Mutating a nanobody against a nuclear transport factor 2 family protein

The target is a nuclear transport factor 2 family protein from a Dehalococcoidia bacterium, possibly a single domain of it.

Target sequence: MSQDEDRIAMLRRLYEAFNRRDIDAVLPMLTEDIDWPNMMERTRAVGHDEVRAYWEYQFTQVSPNVEPVAFEIDEDRVLVAVHQVIRALDGSIRSNTHIAHAYAFDGPLIASMHVYANMDDAWAGED

Starting nanobody, numbered sequentially along the chain: DVQLVESGGGLVQPGGSLRLSCAASESVSSRNIMAWYRQGPGEQRELVAVIARSGIPNYADSVKGRFTISRDNAKNMVYLLMSNLRPEDTAVYYCNRWKGEPWGQGTQVTVSS

Predicted complex (target, then binder):
Amino acid sequence: MSQDEDRIAMLRRLYEAFNRRDIDAVLPMLTEDIDWPNMMERTRAVGHDEVRAYWEYQFTQVSPNVEPVAFEIDEDRVLVAVHQVIRALDGSIRSNTHIAHAYAFDGPLIASMHVYANMDDAWAGED
Amino acid sequence: DVQLVESGGGLVQPGGSLRLSCAASESVSSRNIMAWYRQGPGEQRELVAVIARSGIPNYADSVKGRFTISRDNAKNMVYLLMSNLRPEDTAVYYCNRWKGEPWGQGTQVTVSS
């Protein structure tokens, strides 16, 4: 199906752009009222300005790398199994985990993202 | 209870092809993300290819364009078609559900002239 294929292709580009710190490439993939997790403060970043500010701050503190491993479709959500490595700025590894991301879409754009400990939790969908 | 049986390995010359098969129990195969891993001599087991329940595949960079993962949920089978094999592909190949245990015995692939 072309919509699912388009969404997965967008997410692959999103991770590639994020890993190279290209915030400007990612923001157009997000709705204007995007709801994104701020994992450092345990809160939500809402809208492009807050997401940019969060990511810019994050990159001054740590060096995350997030690789998608598998993509699953759940109605209008795409669930992604990810391998996340977070390094300190000196290169030492602070975290090396396998977690899940759940993306909700509004038409062609990402409307929200949530982080779960694993794919089973992401499938359950509880906030 | 998880049951996994890998087969299809063998000795092949560089540039050759092999098709690996994984017979899994219905509850494992149809309900899970499935994966192929490999372990070379003295190495840690590494992820080679993954296939989502929906059939969407993903590959390690070292095998992109050469390997194809597929599944047949009606037969509870997962396959790995390996083409243009290289000596560095020599390993025991295992299938499993994503992040699953226990492991099967695997199937040996040896690429040598």

All structures and binding outcomes here are computed predictions, not measurements.

Round 1 makes p.Val50Ile in CDR2, where valine only grazes target Val69 and Ala70. Predicted binding vs. the starting design: much weaker. No reliable binding pose emerges, so there may be no room for even one more carbon. The start remains the working design.

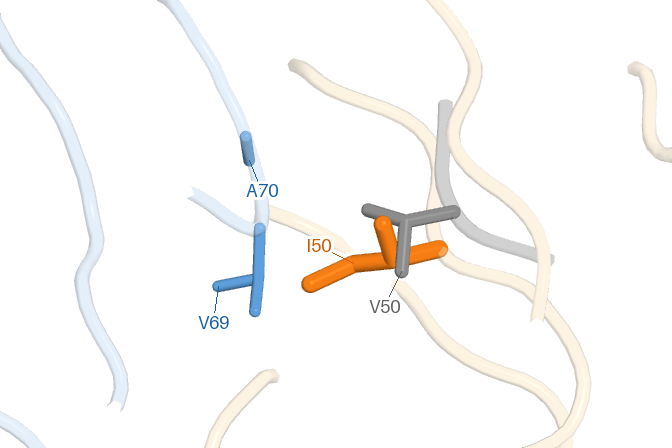
The p.Val50Ile site with target Val69 and Ala70, showing the old side chain in gray, the new one in orange and target residues in blue. Throughout, dashed lines are the polar contacts of just the one model drawn; the text follows the consensus of the predictions, so the two can differ.

Round 2 makes p.Ala52Ile in CDR2, where alanine rests against target Glu72. For this variant, predicted affinity relative to the working design falls sharply. The complex cannot be placed with confidence, perhaps because a branched side chain overfills the space of a methyl group. The mutation is dropped.

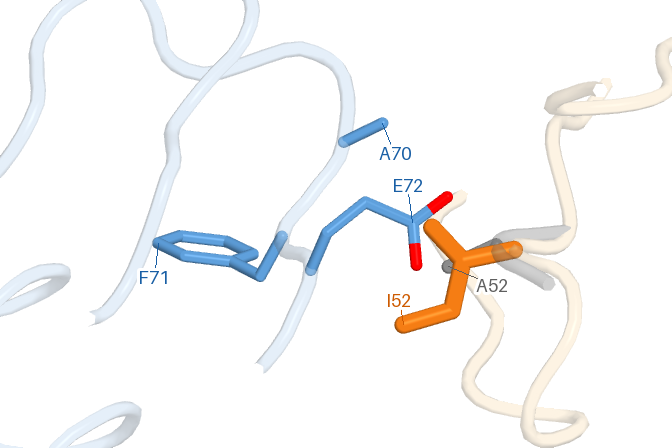
The p.Ala52Ile variant laid onto the earlier pose, with target Ala70, Phe71 and Glu72.

Round 3 pairs p.Ile56Trp with p.Asn58Tyr, both in CDR2. Ile56 lies against target Ile8, Phe71 and Ile73. Asn58 hydrogen-bonds to target Arg12 and the backbone of Pro68 and Val69, and also touches Val69. The variant is predicted to bind far less strongly and is discarded. It has no dependable pose. Two large rings could crowd the interface, but their effects cannot be separated here.

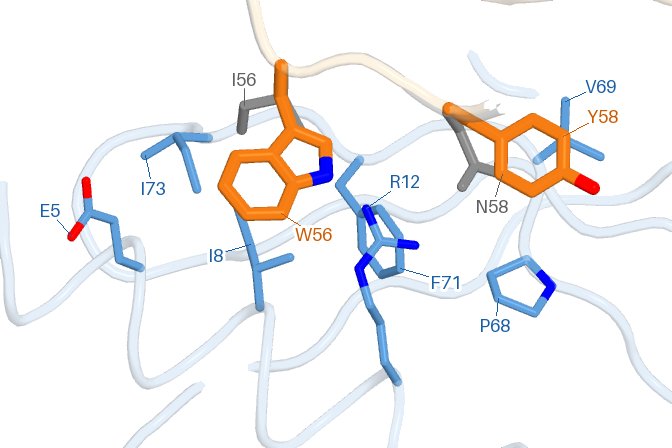
The p.Ile56Trp and p.Asn58Tyr variant laid onto the earlier pose, with target Ile8, Arg12, Val69, Phe71 and nearby residues.

Round 4 combines p.Asn58Asp, at that same hydrogen-bonding position, with p.Lys99Asn in CDR3, where lysine leans on target His98. Modelled binding vs. the working design: much weaker. The pose is again uncertain. Aspartate lacks the amide that can donate hydrogen bonds to backbone carbonyls, a plausible cost, though Asn99 may also contribute. Neither is kept.

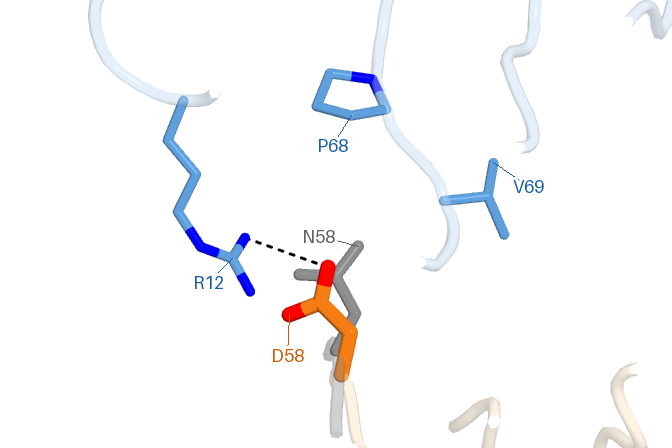
The p.Asn58Asp site with target Arg12, Pro68 and Val69.

Round 5 makes p.Lys99Pro, replacing only the lysine beside target His98. Predicted affinity rises, and this becomes the working design. Proline keeps the His98 contact, and neighboring binder Trp98 now also reaches target Ala81 and Val82. Binder Ile56 loses target Ile8, and binder Pro57 loses its backbone hydrogen bond to target Arg12. Proline may stiffen CDR3 in a shape that seats the tryptophan better.

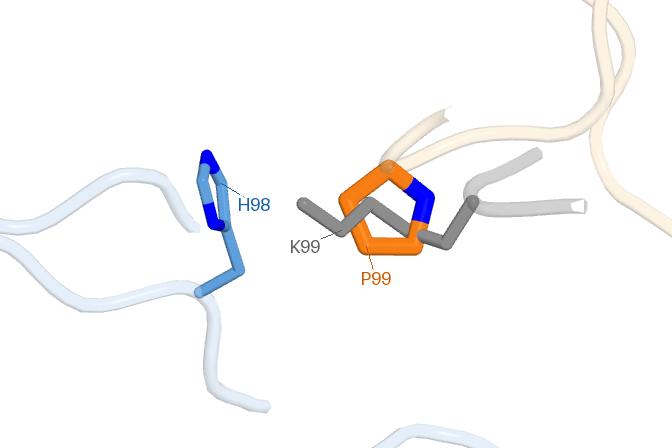
The p.Lys99Pro site with target His98.

Round 6 makes p.Asn58Tyr alone, replacing the amide bonded to target Arg12, Pro68 and Val69. The variant is expected to bind far less strongly and is not kept. Tyrosine hydrogen-bonds to target Glu67 and lies against Glu67 and Val69, while binder Ser54 gains a bond to the backbone of target Phe71. These apparently cannot replace the asparagine's lost bonds, and the same substitution could account for round 3.

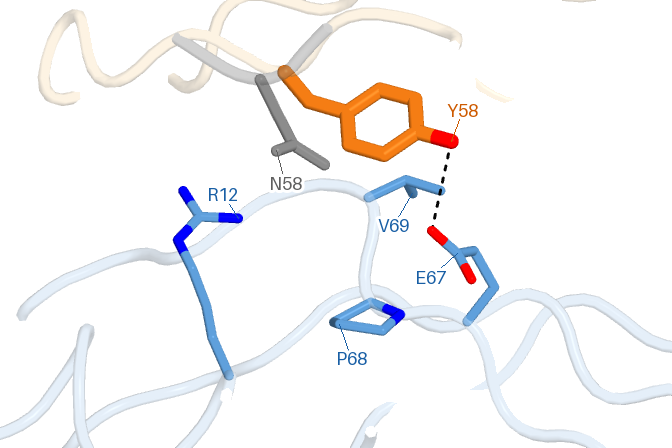
The p.Asn58Tyr site with target Arg12, Glu67, Pro68 and Val69.

Round 7 makes p.Ile33Trp in CDR1, where isoleucine sits against target Ala70 and Met119. Computed binding vs. the working design: much weaker. No convincing pose is found. The patch is hydrophobic, but an indole is probably too large for it. Ile33 stays.

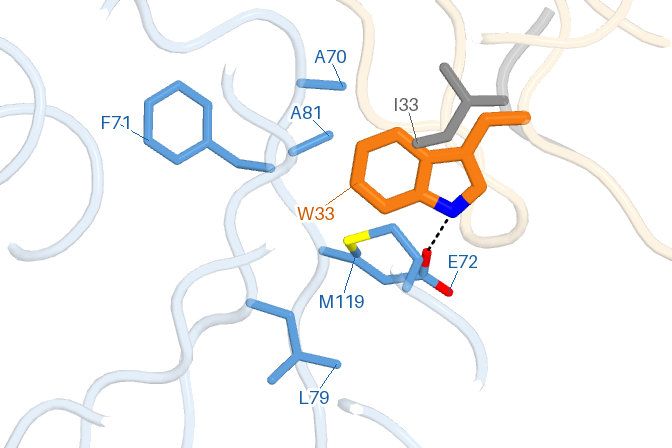
The p.Ile33Trp site with target Ala70, Met119 and surrounding residues.

Round 8 makes p.Ala52Lys, at the alanine next to target Glu72. Predicted affinity falls steeply, and the mutation is dropped. The pose is unresolved. Lysine could in principle pair with the glutamate, but as with isoleucine, size seems to be the obstacle.

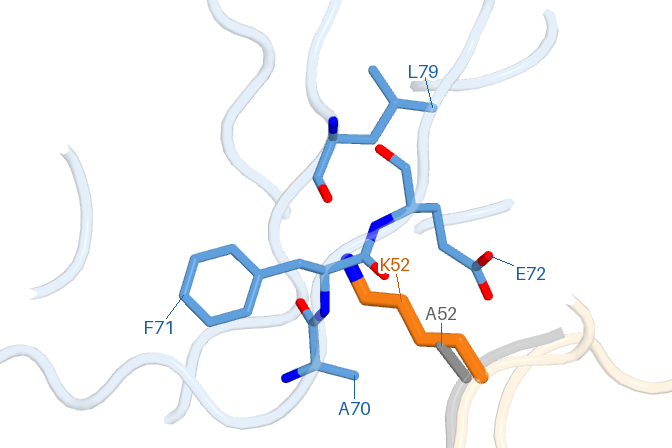
The p.Ala52Lys variant laid onto the earlier pose, with target Ala70, Phe71, Glu72 and Leu79.

Round 9 pairs p.Arg53Gly with p.Pro57Lys in CDR2. Arg53 touches target Glu72 and Trp123 and bonds to Glu72 through its backbone, while Pro57 only brushes target Arg12. The variant is predicted to bind more strongly, and both mutations enter the working design. Gly53 keeps the backbone bond, and the Lys57 backbone bonds to Arg12. Binder Arg31 takes up the Trp123 contact, and binder Ser54 touches Glu72 and bonds to the backbone of target Phe71. Binder Asn58 no longer packs against target Val69. A more flexible loop may settle better, but neither mutation can claim the gain alone.

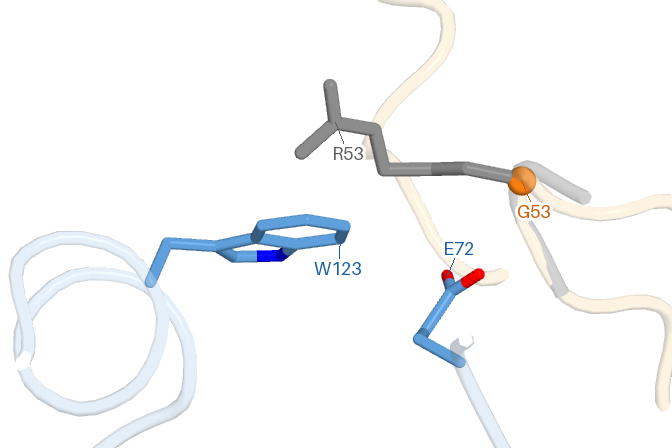
The p.Arg53Gly site with target Glu72 and Trp123.

Round 10 makes p.Val50Ser, at a valine that now presses on target Val69. Predicted binding vs. the working design: much stronger. Ser50 is carried forward. It still touches Val69 and adds a hydrogen bond to that residue's backbone. Binder Leu47, Ile56 and Asn58 gain contacts with target Glu67, Glu72 and Phe71, respectively, while binder Ser54 gives up those it gained in round 9. A small hydroxyl likely satisfies the exposed backbone of the target strand and allows a closer fit, consistent with the loss seen for the larger isoleucine.

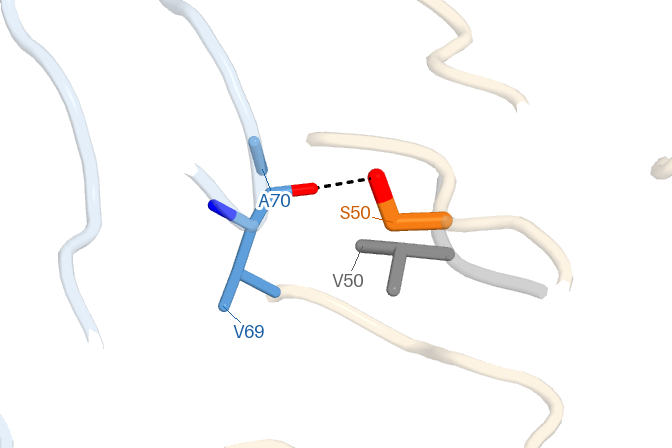
The p.Val50Ser site with target Val69 and Ala70.

Round 11 combines p.Arg31Ser in CDR1 with p.Pro99Tyr in CDR3. The old residues lie against target Trp123 and His98, respectively. Modelled affinity falls, and neither is kept. Ser31 only skims target Glu72, while Tyr99 still meets His98. The cost could come from losing the Trp123 contact, proline's rigidity, or both.

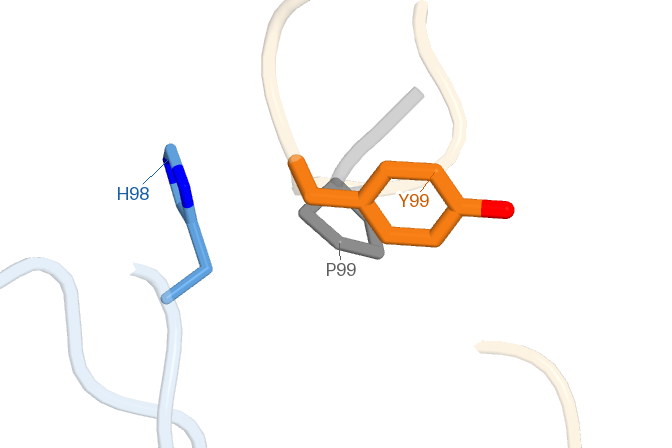
The p.Pro99Tyr site with target His98.

Round 12 makes p.Arg31Ile, replacing only the arginine on target Trp123. The variant is predicted to bind about as strongly, and the working design is unchanged. Isoleucine leaves Trp123 and makes only faint contact with target Asp120. The Trp123 contact thus looks dispensable, which points toward Tyr99 in round 11, although Ser31 is not tested alone.

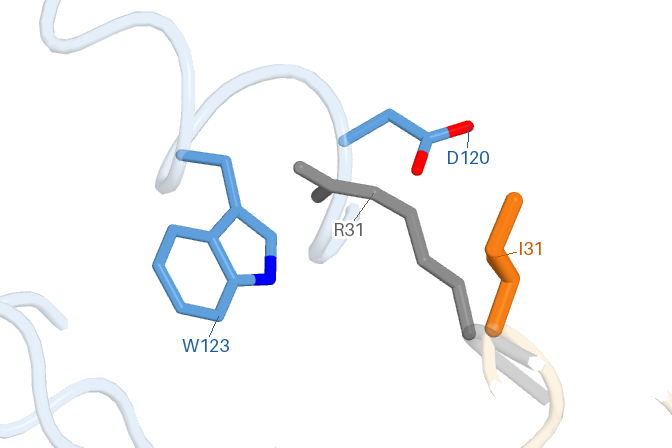
The p.Arg31Ile site with target Asp120 and Trp123.

Round 13 pairs p.Arg31Lys, again beside target Trp123, with p.Ser50Tyr, at the serine bonded to the backbone of target Val69. Computed binding vs. the working design: much weaker. No credible pose remains, and both are discarded. Tyr50 is the likelier cause, since position 31 tolerates isoleucine and position 50 seems short of space, but this round does not isolate it.

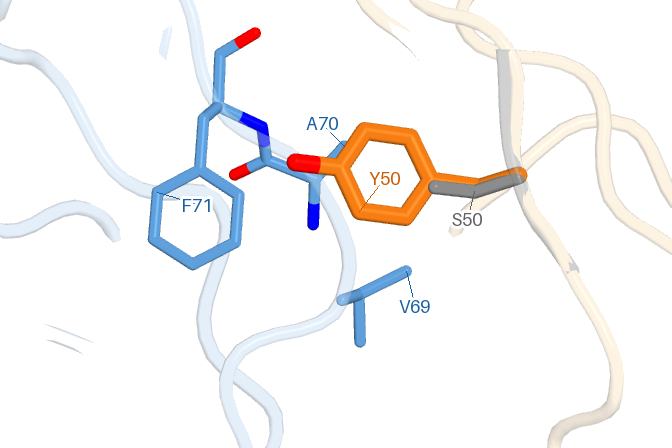
The p.Ser50Tyr substitution laid onto the earlier pose, with target Val69, Ala70 and Phe71.

Round 14 makes p.Gly53Arg, restoring the original residue where the glycine backbone bonds to target Glu72. Predicted affinity stays about level, and Gly53 is retained. Arginine keeps that bond and forms a salt bridge with target Asp120, but binder Arg31 loses target Trp123 and binder Ile33 loses target Met119. These changes may cancel. Glycine itself appears unnecessary in this background, so the source of the round 9 gain remains open.

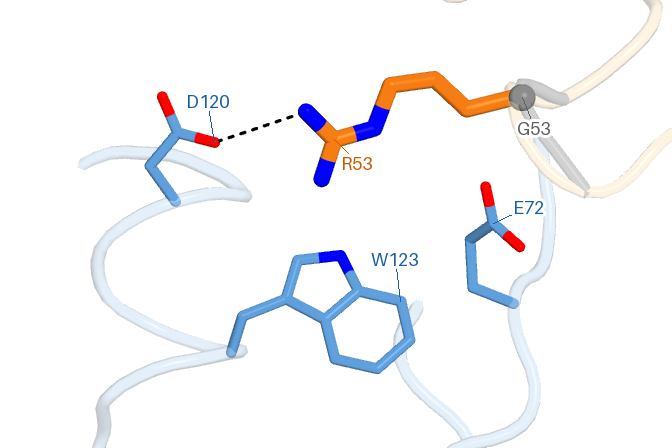
The p.Gly53Arg site with target Glu72, Asp120 and Trp123.

Round 15 makes p.Ala52Arg, at the alanine facing target Glu72. The variant is expected to bind far less strongly and is dropped. It yields no trustworthy pose. Isoleucine, lysine and arginine share this result, which suggests a size limit regardless of charge.

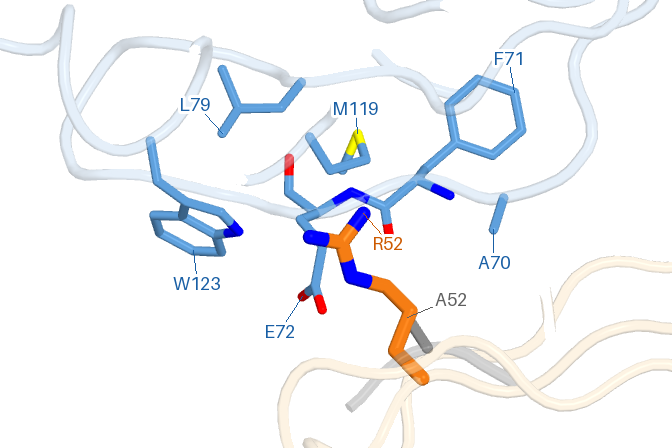
The p.Ala52Arg variant laid onto the earlier pose, with target Ala70, Phe71, Glu72 and nearby residues.

Round 16 combines p.Ile33Val with p.Asn58Gly. Ile33 contacts target Ala70 and Met119, while Asn58 bonds to target Arg12, Pro68 and Val69 and rests on Phe71. Predicted binding vs. the working design: weaker. Val33 reaches only Ala70, Gly58 scarcely meets Arg12, and binder Ile56 loses target Glu72. Both mutations remove contacts, so either may contribute, and neither is kept.

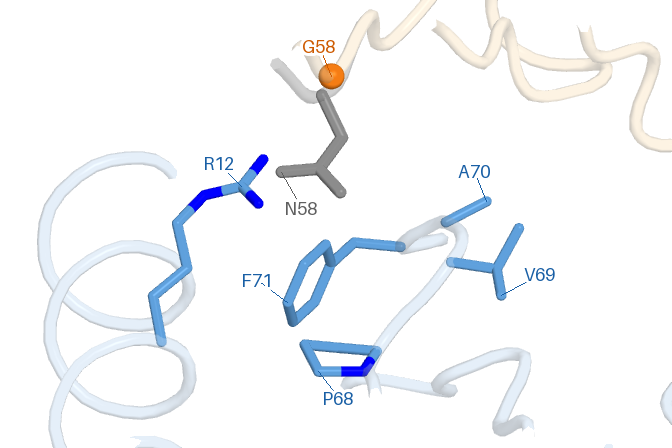
The p.Asn58Gly site with target Arg12, Pro68, Val69, Ala70 and Phe71.

The best design is the one from round 10, carrying p.Val50Ser, p.Arg53Gly, p.Pro57Lys and p.Lys99Pro. It is predicted to bind far more strongly than the start, with a confidently modelled interface.

Final nanobody sequence: DVQLVESGGGLVQPGGSLRLSCAASESVSSRNIMAWYRQGPGEQRELVASIAGSGIKNYADSVKGRFTISRDNAKNMVYLLMSNLRPEDTAVYYCNRWPGEPWGQGTQVTVSS

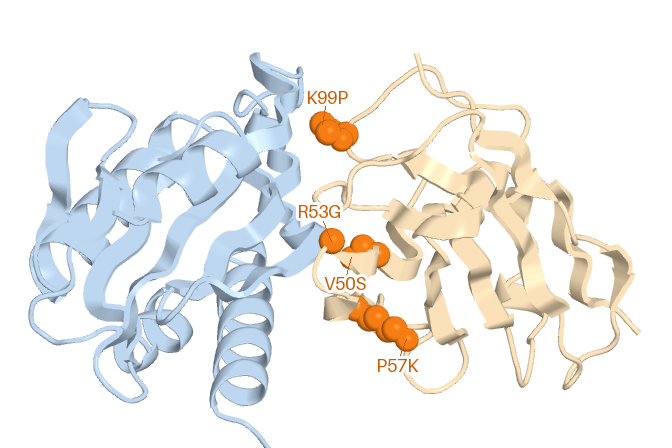
The final complex, with the target in pale blue, the binder in pale orange and side chains that differ from the start as orange spheres.

The predictions favor a binder whose CDR2 fits closely along the target strand from Glu67 to Glu72. On the binder, that means a small hydrogen-bonding serine at 50 for the Val69 backbone, a compact alanine at 52, and an asparagine at 58 that bonds to Arg12 and the backbone of Pro68 and Val69. In the final model, binder Gly53 and Ser54 bond to target Glu72, while the binder's Tyr59 backbone and Asp61 carboxylate engage target Arg12.

Around these bonds, the favored design uses hydrophobic side chains: binder Ile33 on target Ala70 and Met119, Ile56 on Ile8 and Phe71, and Trp98 on Val69, Ala81, Val82 and His98, with proline beside it at 99. Binder positions 31 and 53 appear more tolerant. The predictions argue against added bulk at 33, 50 and 52, even with a complementary charge at 52, and against giving up the amide at 58.